Side-chain substitutions in a minibinder against an insect lipid-binding protein

The binder covers a largely nonpolar helical patch and neighbouring loops on a lipocalin/cytosolic fatty-acid binding domain-containing protein from Neoptera. All structures and binding effects described here are computed rather than measured.

Target sequence: MASLDKYLNIKYKLKSSDQFEEYMKFVGVGMLQRKAASAVSPVAVLTKDGDTYTFAMTTPFRDMVFSFKFDEEFVEERPDGVKVKTVITMDGDTMIQTQTDDSGKRSIHVRTFTPELLTVVSTADGWDGKCVRTYEVVKD

Starting binder, 74 residues: SKEEYEREKKKLKKIFRDFIKNARKARGEEVEEEEEKVKLSKKDRKAILDTASKNSSYVLDEDVVLEIMEDLEQ

Modelled complex:
Amino acid sequence: MASLDKYLNIKYKLKSSDQFEEYMKFVGVGMLQRKAASAVSPVAVLTKDGDTYTFAMTTPFRDMVFSFKFDEEFVEERPDGVKVKTVITMDGDTMIQTQTDDSGKRSIHVRTFTPELLTVVSTADGWDGKCVRTYEVVKD
Amino acid sequence: SKEEYEREKKKLKKIFRDFIKNARKARGEEVEEEEEKVKLSKKDRKAILDTASKNSSYVLDEDVVLEIMEDLEQ
Repeated sequence: MASLDKYLNIKYKLKSSDQFEEYMKFVGVGMLQRKAASAVSPVAVLTKDGDTYTFAMTTPFRDMVFSFKFDEEFVEERPDGVKVKTVITMDGDTMIQTQTDDSGKRSIHVRTFTPELLTVVSTADGWDGKCVRTYEVVKD
Repeated sequence: SKEEYEREKKKLKKIFRDFIKNARKARGEEVEEEEEKVKLSKKDRKAILDTASKNSSYVLDEDVVLEIMEDLEQ
């Protein structure tokens, strides 16, 4: 069952980040891209068409968008240019994105939705840190 | 929005200027006093493109990177 439908079409704007530059550096994102990414505050929106979800993060310079069905593998390109196999699963109000590269190393993004906040926790194999990004609902 | 774009571009220009200053320092070059207009050397252009465009296409695509580089020299 699709339990994320109650969070559709809600705008979540990034308000804080912890260890984001460290995470990006570990996964291989270049320094100017890391600084630029740290300087923008994306607006995230989840939408749905049929049983396909679309997660869109909008910035003044670029929109970053992916579409998915739960439990179906797809190929995704990470910001460092690495292609990964991605599966998105659901656990209650939590969307778990597991990205696996060709060597079997994983990056995991755990997105927890509430009516007030979107919290994204990112970890990666071989990295001892924990990236936390917190978005707040925009009531425009 | 055009206003939001220009505001955020000013922040990126500062980030690029700081990056160039640090890259020049790392190369053992003289670090100039703060100037709004910057003359980009071949080494500066390579450093920017290596860290912003090659194999990494996150929040800045190449067109935006080139636009900011042109704006720095205006």

Each variant is made from and compared with the incumbent, the best design so far. Residues belong to the binder unless labelled as the target's.

The first variant combines Glu4 to Ala, Ala52 to Tyr and Leu60 to Thr. Glu4 rests on target Pro60, Ala52 on target Leu32, and Leu60 on target Ala36 and Phe61. The set is expected to weaken the complex greatly. No reliable bound structure emerges, so contacts cannot identify the cause.

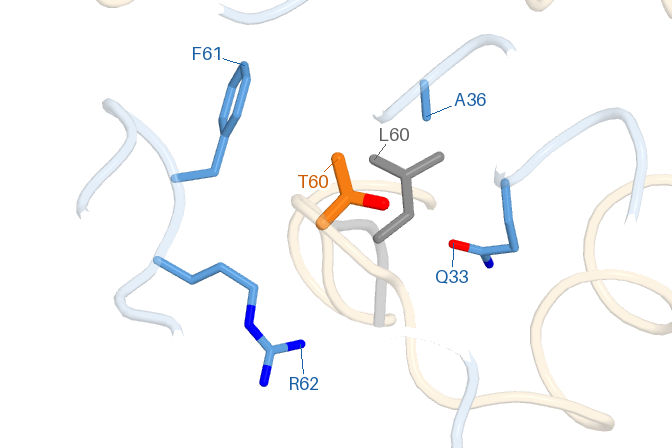
Leu60 to Thr, with the old side chain gray, the new one orange, and target Gln33, Ala36, Phe61 and Arg62 blue. In every panel, a dashed line is a polar contact in that particular model; the text counts only contacts that most of the models share.

Next come Leu12 to Phe, Ile48 to Thr, Ser56 to Asp and Tyr58 to Met. Leu12 contacts target Ala36 and Phe61, and Ile48 target Leu32. In the binder's loop, Ser56 skims the surface, while Tyr58 lies among target residues including Phe20, Met24 and Pro79. Predicted affinity worsens sharply, again without a dependable placement to interpret.

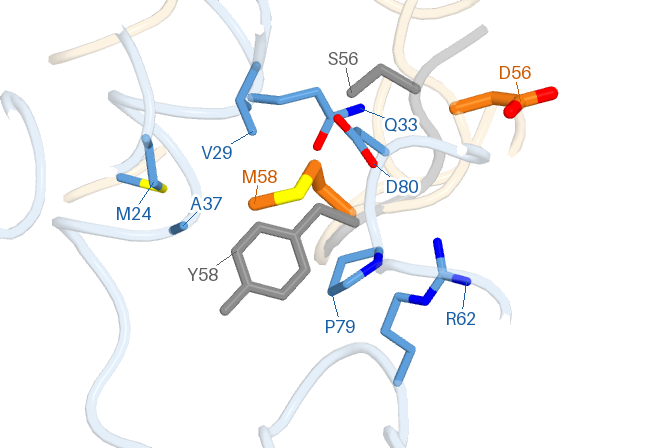
Tyr58 to Met and Ser56 to Asp, near target Met24, Gln33 and Pro79.

Ser56 to Gly alone removes a side chain that grazes target Val29, Pro79 and Asp80, among others. When introduced into this binder, it improves modelled binding and is carried forward. Gly56 also makes little contact, and Ser57 loses a backbone hydrogen bond to target Arg62. Contacts do not explain the gain, though glycine's backbone freedom may ease the loop's turn.

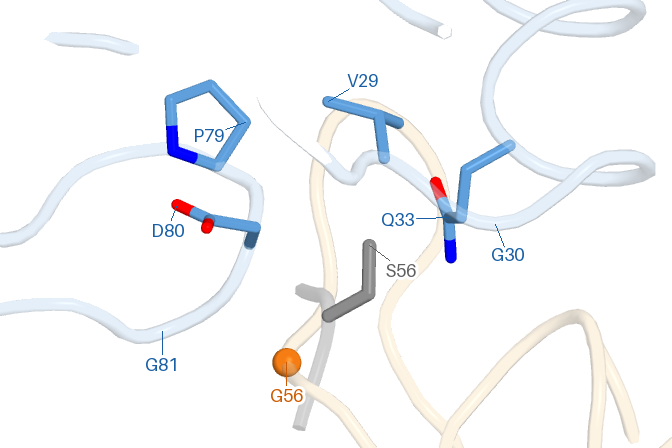
Ser56 to Gly, near target Pro79, Asp80 and Gly81.

Tyr5 to Lys, Lys9 to Glu and Phe19 to Leu, all in the first helix, accompany Ala52 to Gly. Tyr5 covers target Pro60 and Phe61, with Lys9 brushing the latter. Phe19 meets target Met31 and, like Ala52, target Leu32. A much weaker complex is expected. Lys5 loses target Phe61, and Gly52 and Ile48 lose target Leu32. Reduced nonpolar burial may outweigh the new contacts, which include a salt bridge from Glu4 to target Lys13.

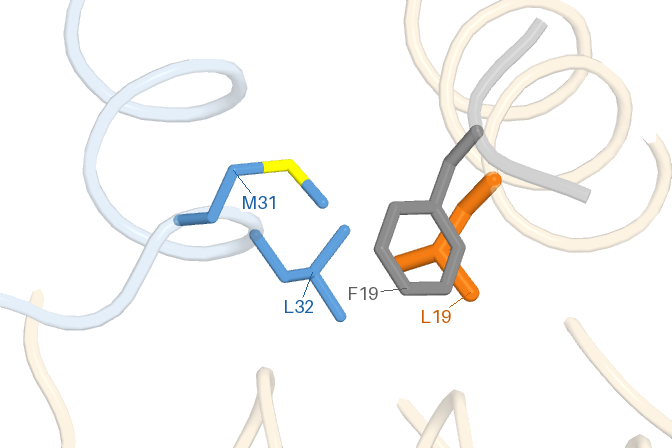
Phe19 to Leu, beside target Met31 and Leu32.

Thr51 to Asp, Ser57 to Gly and Asp61 to Ser follow. Thr51, in the second helix, lightly touches target Gly30 through Gln33. Ser57 hydrogen-bonds to target Arg62, which Asp61 only grazes. Predicted affinity improves, and all three are kept. Asp51 hydrogen-bonds to the backbone of target Met31 and Leu32, while Lys54 and Asn55 gain contacts nearby. A carboxylate suits the exposed amide groups at the start of a helix, so such capping plausibly contributes, although it is not tested alone.

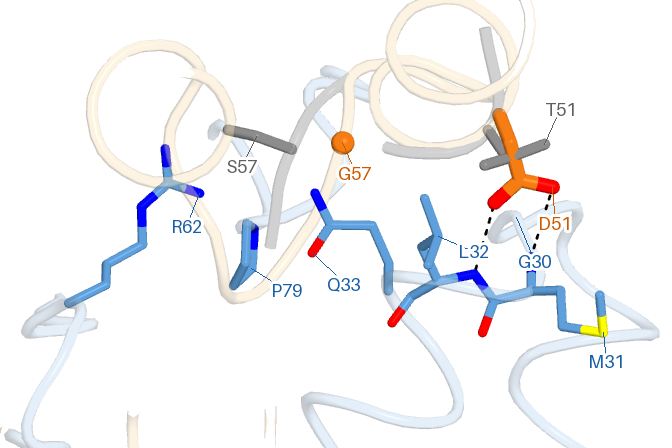
Thr51 to Asp and Ser57 to Gly, with target Met31, Leu32 and Arg62.

Glu8 to Leu changes a first-helix residue lying on target Pro60 and Phe61. In this binder it has essentially no effect on computed binding and is not retained. Leu8 keeps both contacts and adds target Ala39, suggesting that either side chain serves here.

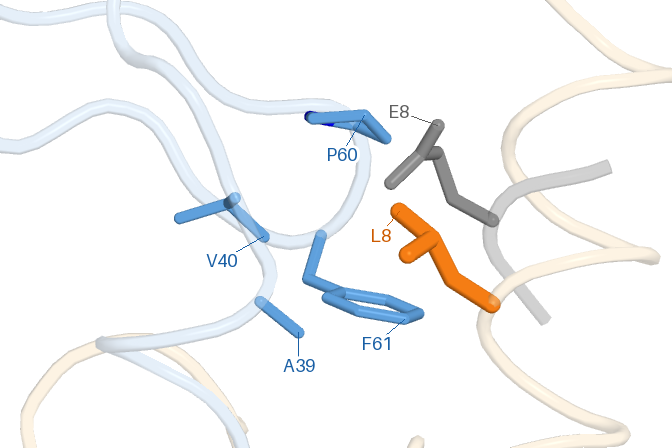
Glu8 to Leu, beside target Ala39, Pro60 and Phe61.

Ser61 to Gly alters a loop residue with no consistent target contact. It is expected to leave the complex about unchanged, and the incumbent stands. Gly61 only brushes target Arg62, so this position probably contributes little directly.

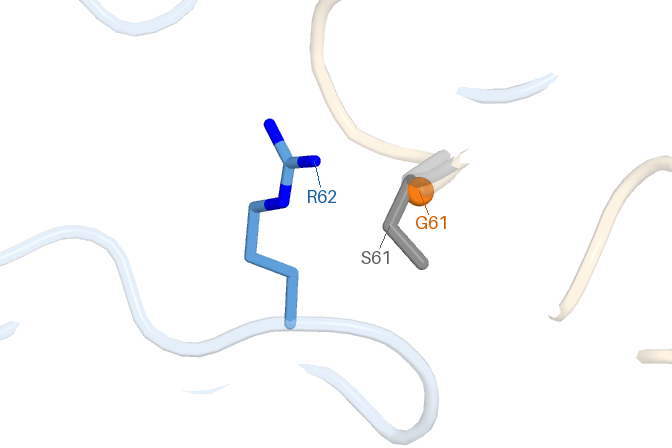
Ser61 to Gly, near target Arg62.

Another variant joins Ile15 to Phe, Ala52 to His, Gly56 to Val and Val59 to Tyr. Ile15 contacts target Lys35, the Ala52 backbone bonds to target Gln33, Gly56 skims target Asp80, and Val59 sits on target Ala36 and Ala37. Predicted affinity falls steeply. Phe15 and Tyr59 reach more target surface, but His52 loses the hydrogen bond, and Asp51 and Lys54 lose some packing. Bulk at 52 or 56 may distort the loop.

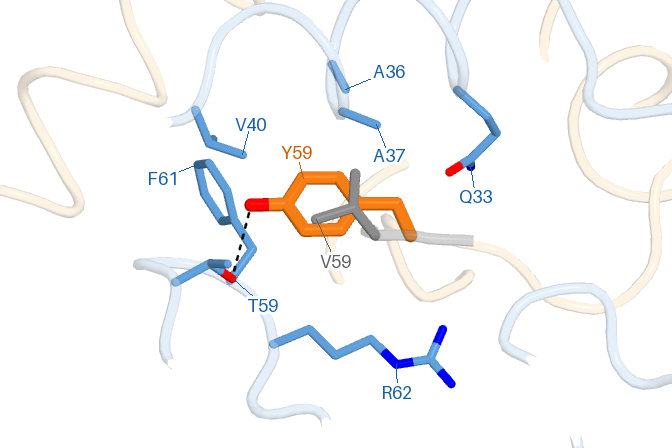
Val59 to Tyr, among target Ala36, Ala37, Val40 and Phe61.

Asp51 to Glu, Gly57 to Leu, Tyr58 to Phe and Leu60 to Trp are tried together. They replace the helix cap, a lightly contacting glycine, the ring against target Phe20 and Met24, and the leucine on target Phe61. Once introduced, they severely impair modelled binding. Glu51 loses the hydrogen bond to target Leu32, Phe58 leaves target Phe20 and Met24, and Trp60 leaves target Phe61. Any of these losses could matter.

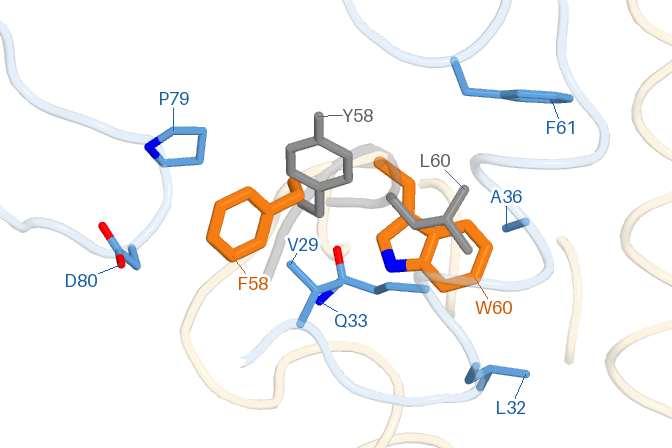
Tyr58 to Phe and Leu60 to Trp, with target Leu32, Gln33, Phe61 and Pro79.

Phe19 to Leu, Asp51 to Phe and Val59 to Lys alter two residues on target Met31 and Leu32 and one on target Ala36 and Ala37. The complex is expected to weaken greatly, and no trustworthy bound arrangement is found. Removing the cap and placing a charge on nonpolar surface are both possible causes.

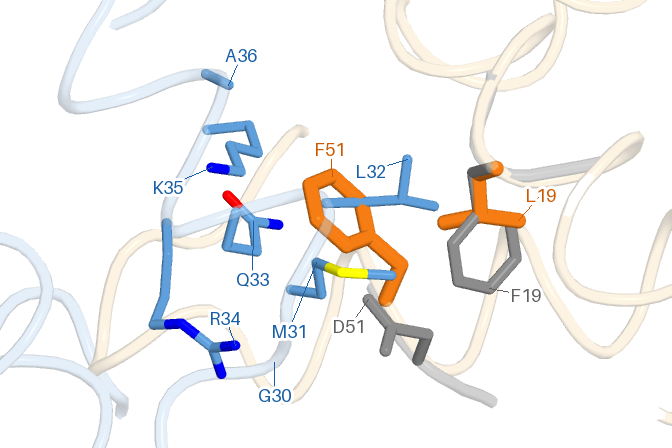
Asp51 to Phe and Phe19 to Leu, with the variant laid onto the earlier design's pose beside target Met31 and Leu32.

Tyr58 to Lys alone replaces the ring lying against target Phe20, Met24, Val29 and their neighbours. Predicted affinity worsens. Lys58 keeps the backbone hydrogen bond to target Arg62 but none of the packing, probably because this mostly nonpolar site accommodates a charge poorly.

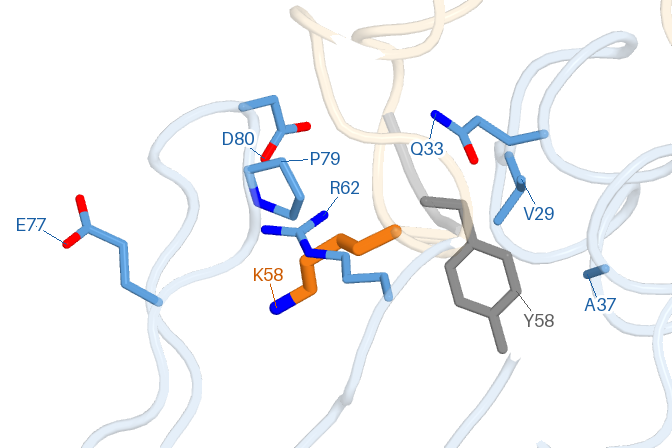
Tyr58 to Lys, near target Val29, Arg62 and Pro79.

Ala52 to Leu enlarges a second-helix residue whose backbone bonds to target Gln33. When introduced, it leaves computed binding about the same and is not kept. Leu52 lies against target Leu32 and Gln33 but lacks that bond, and Leu60 loses target Phe61, so gains and losses may cancel.

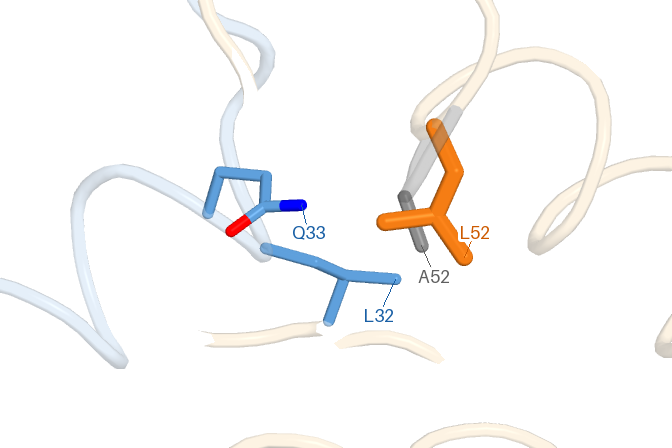
Ala52 to Leu, beside target Leu32 and Gln33.

Phe16 to Leu, Leu60 to Glu and Ser61 to Ala come next. Phe16 touches target Leu32, Leu60 spans target Gln33, Ala36 and Phe61, and Ser61 has no steady partner. These substitutions are expected to weaken the complex greatly. The binder shifts, and although Leu16 holds its contact, Glu60 gives up both the packing and the backbone bond to target Gln33. A carboxylate seems ill suited to this patch.

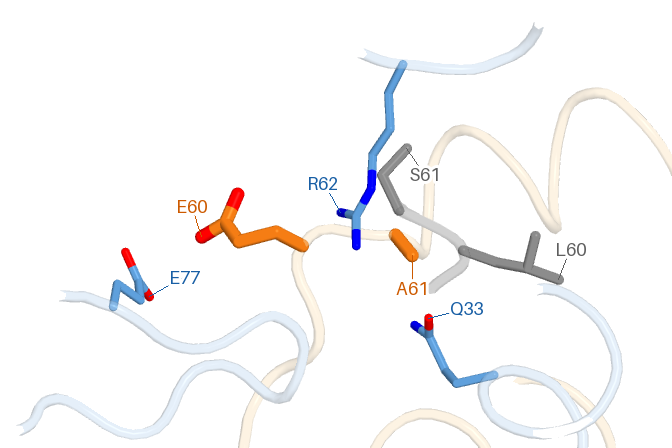
Leu60 to Glu and Ser61 to Ala, with the old binder laid onto the new pose near target Gln33, Arg62 and Glu77.

Glu8 to Leu returns alongside Lys43 to Ala, Tyr58 to Leu and Val59 to Ile. Glu8 lies on target Pro60 and Phe61, Lys43 makes no lasting contact, Tyr58 reaches target Met24, and Val59 covers target Ala36 and Ala37. Predicted affinity improves, making this the incumbent. Ile59 extends to target Val40, Thr59 and Phe61. Leu58 contacts target Val29, Gln33 and Met64 and adds a backbone bond to target Gln33, while Asn55 bonds to target Arg78. Since Leu8 alone is neutral, a better-fitting loop is the likely reason, though no single substitution can be credited.

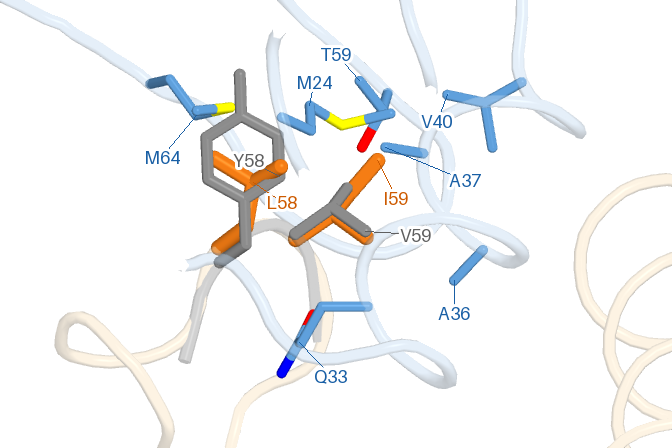
Tyr58 to Leu and Val59 to Ile, among target Gln33, Ala37, Val40 and Met64.

Ile48 to Ser, Gly56 to Ala, Gly57 to Gln and Leu58 to Ala are then combined. Ile48 touches target Leu32, the Gly56 backbone bonds to target Asp80, Gly57 grazes target Gln33, and Leu58 meets target Val29 and Met64. In this binder the set severely impairs modelled binding. Ser48 scarcely reaches its partner, Ala58 loses its packing and Ala56 lacks the hydrogen bond. Shortened nonpolar side chains and a less pliable loop may both contribute.

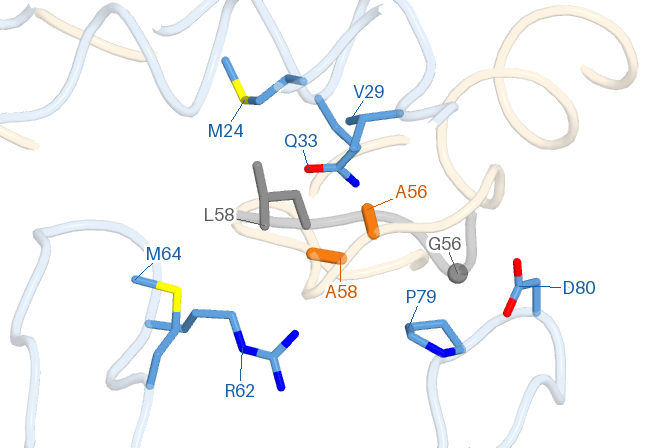
Leu58 to Ala and Gly56 to Ala, near target Val29, Met64 and Asp80.

Leu60 to Phe enlarges the loop residue on target Gln33, Ala36 and Phe61. It is expected to weaken the complex. Phe60 keeps these contacts and adds target Leu32, but Asn55 loses its backbone bond to target Arg78, and Leu58 its packing against target Gln33. The ring may displace the neighbouring loop.

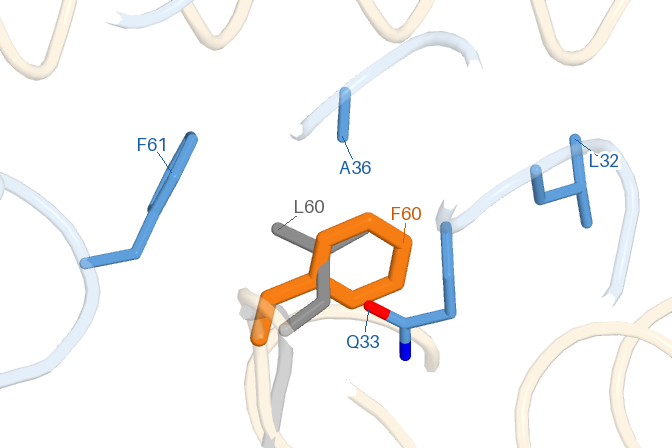
Leu60 to Phe, beside target Leu32, Gln33, Ala36 and Phe61.

The best design overall carries Glu8 to Leu, Lys43 to Ala, Thr51 to Asp, Ser56 to Gly, Ser57 to Gly, Tyr58 to Leu, Val59 to Ile and Asp61 to Ser. It is predicted to bind far better than the start, with a confidently modelled interface.

Final binder: SKEEYERLKKKLKKIFRDFIKNARKARGEEVEEEEEKVKLSKADRKAILDDASKNGGLILSEDVVLEIMEDLEQ

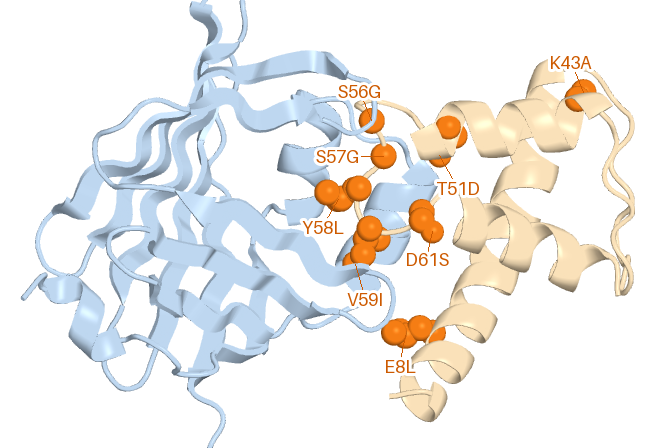
The whole final complex, with the target pale blue, the binder pale orange and side chains that differ from the start as orange spheres.

The predictions favor nonpolar cover for two target patches: Phe16, Phe19 and Ile48 around target Leu32, and Tyr5 and Leu12 on target Phe61. They also favor a loop with glycine at 56 and medium-sized aliphatic residues, Leu58, Ile59 and Leu60, whose backbones hydrogen-bond to target Gln33. A short carboxylate at 51 appears to suit the start of the target helix, although Asp51, Gly57, Leu58 and Ile59 are supported only in combinations. Positions 8 and 61 tolerate some change, and 52 accepts leucine. The clearest things to avoid are lysine at 58 and phenylalanine at 60. Combined substitutions also argue, less directly, against charges at 59 and 60, side chains at 56, and trimming the residues that cover target Leu32.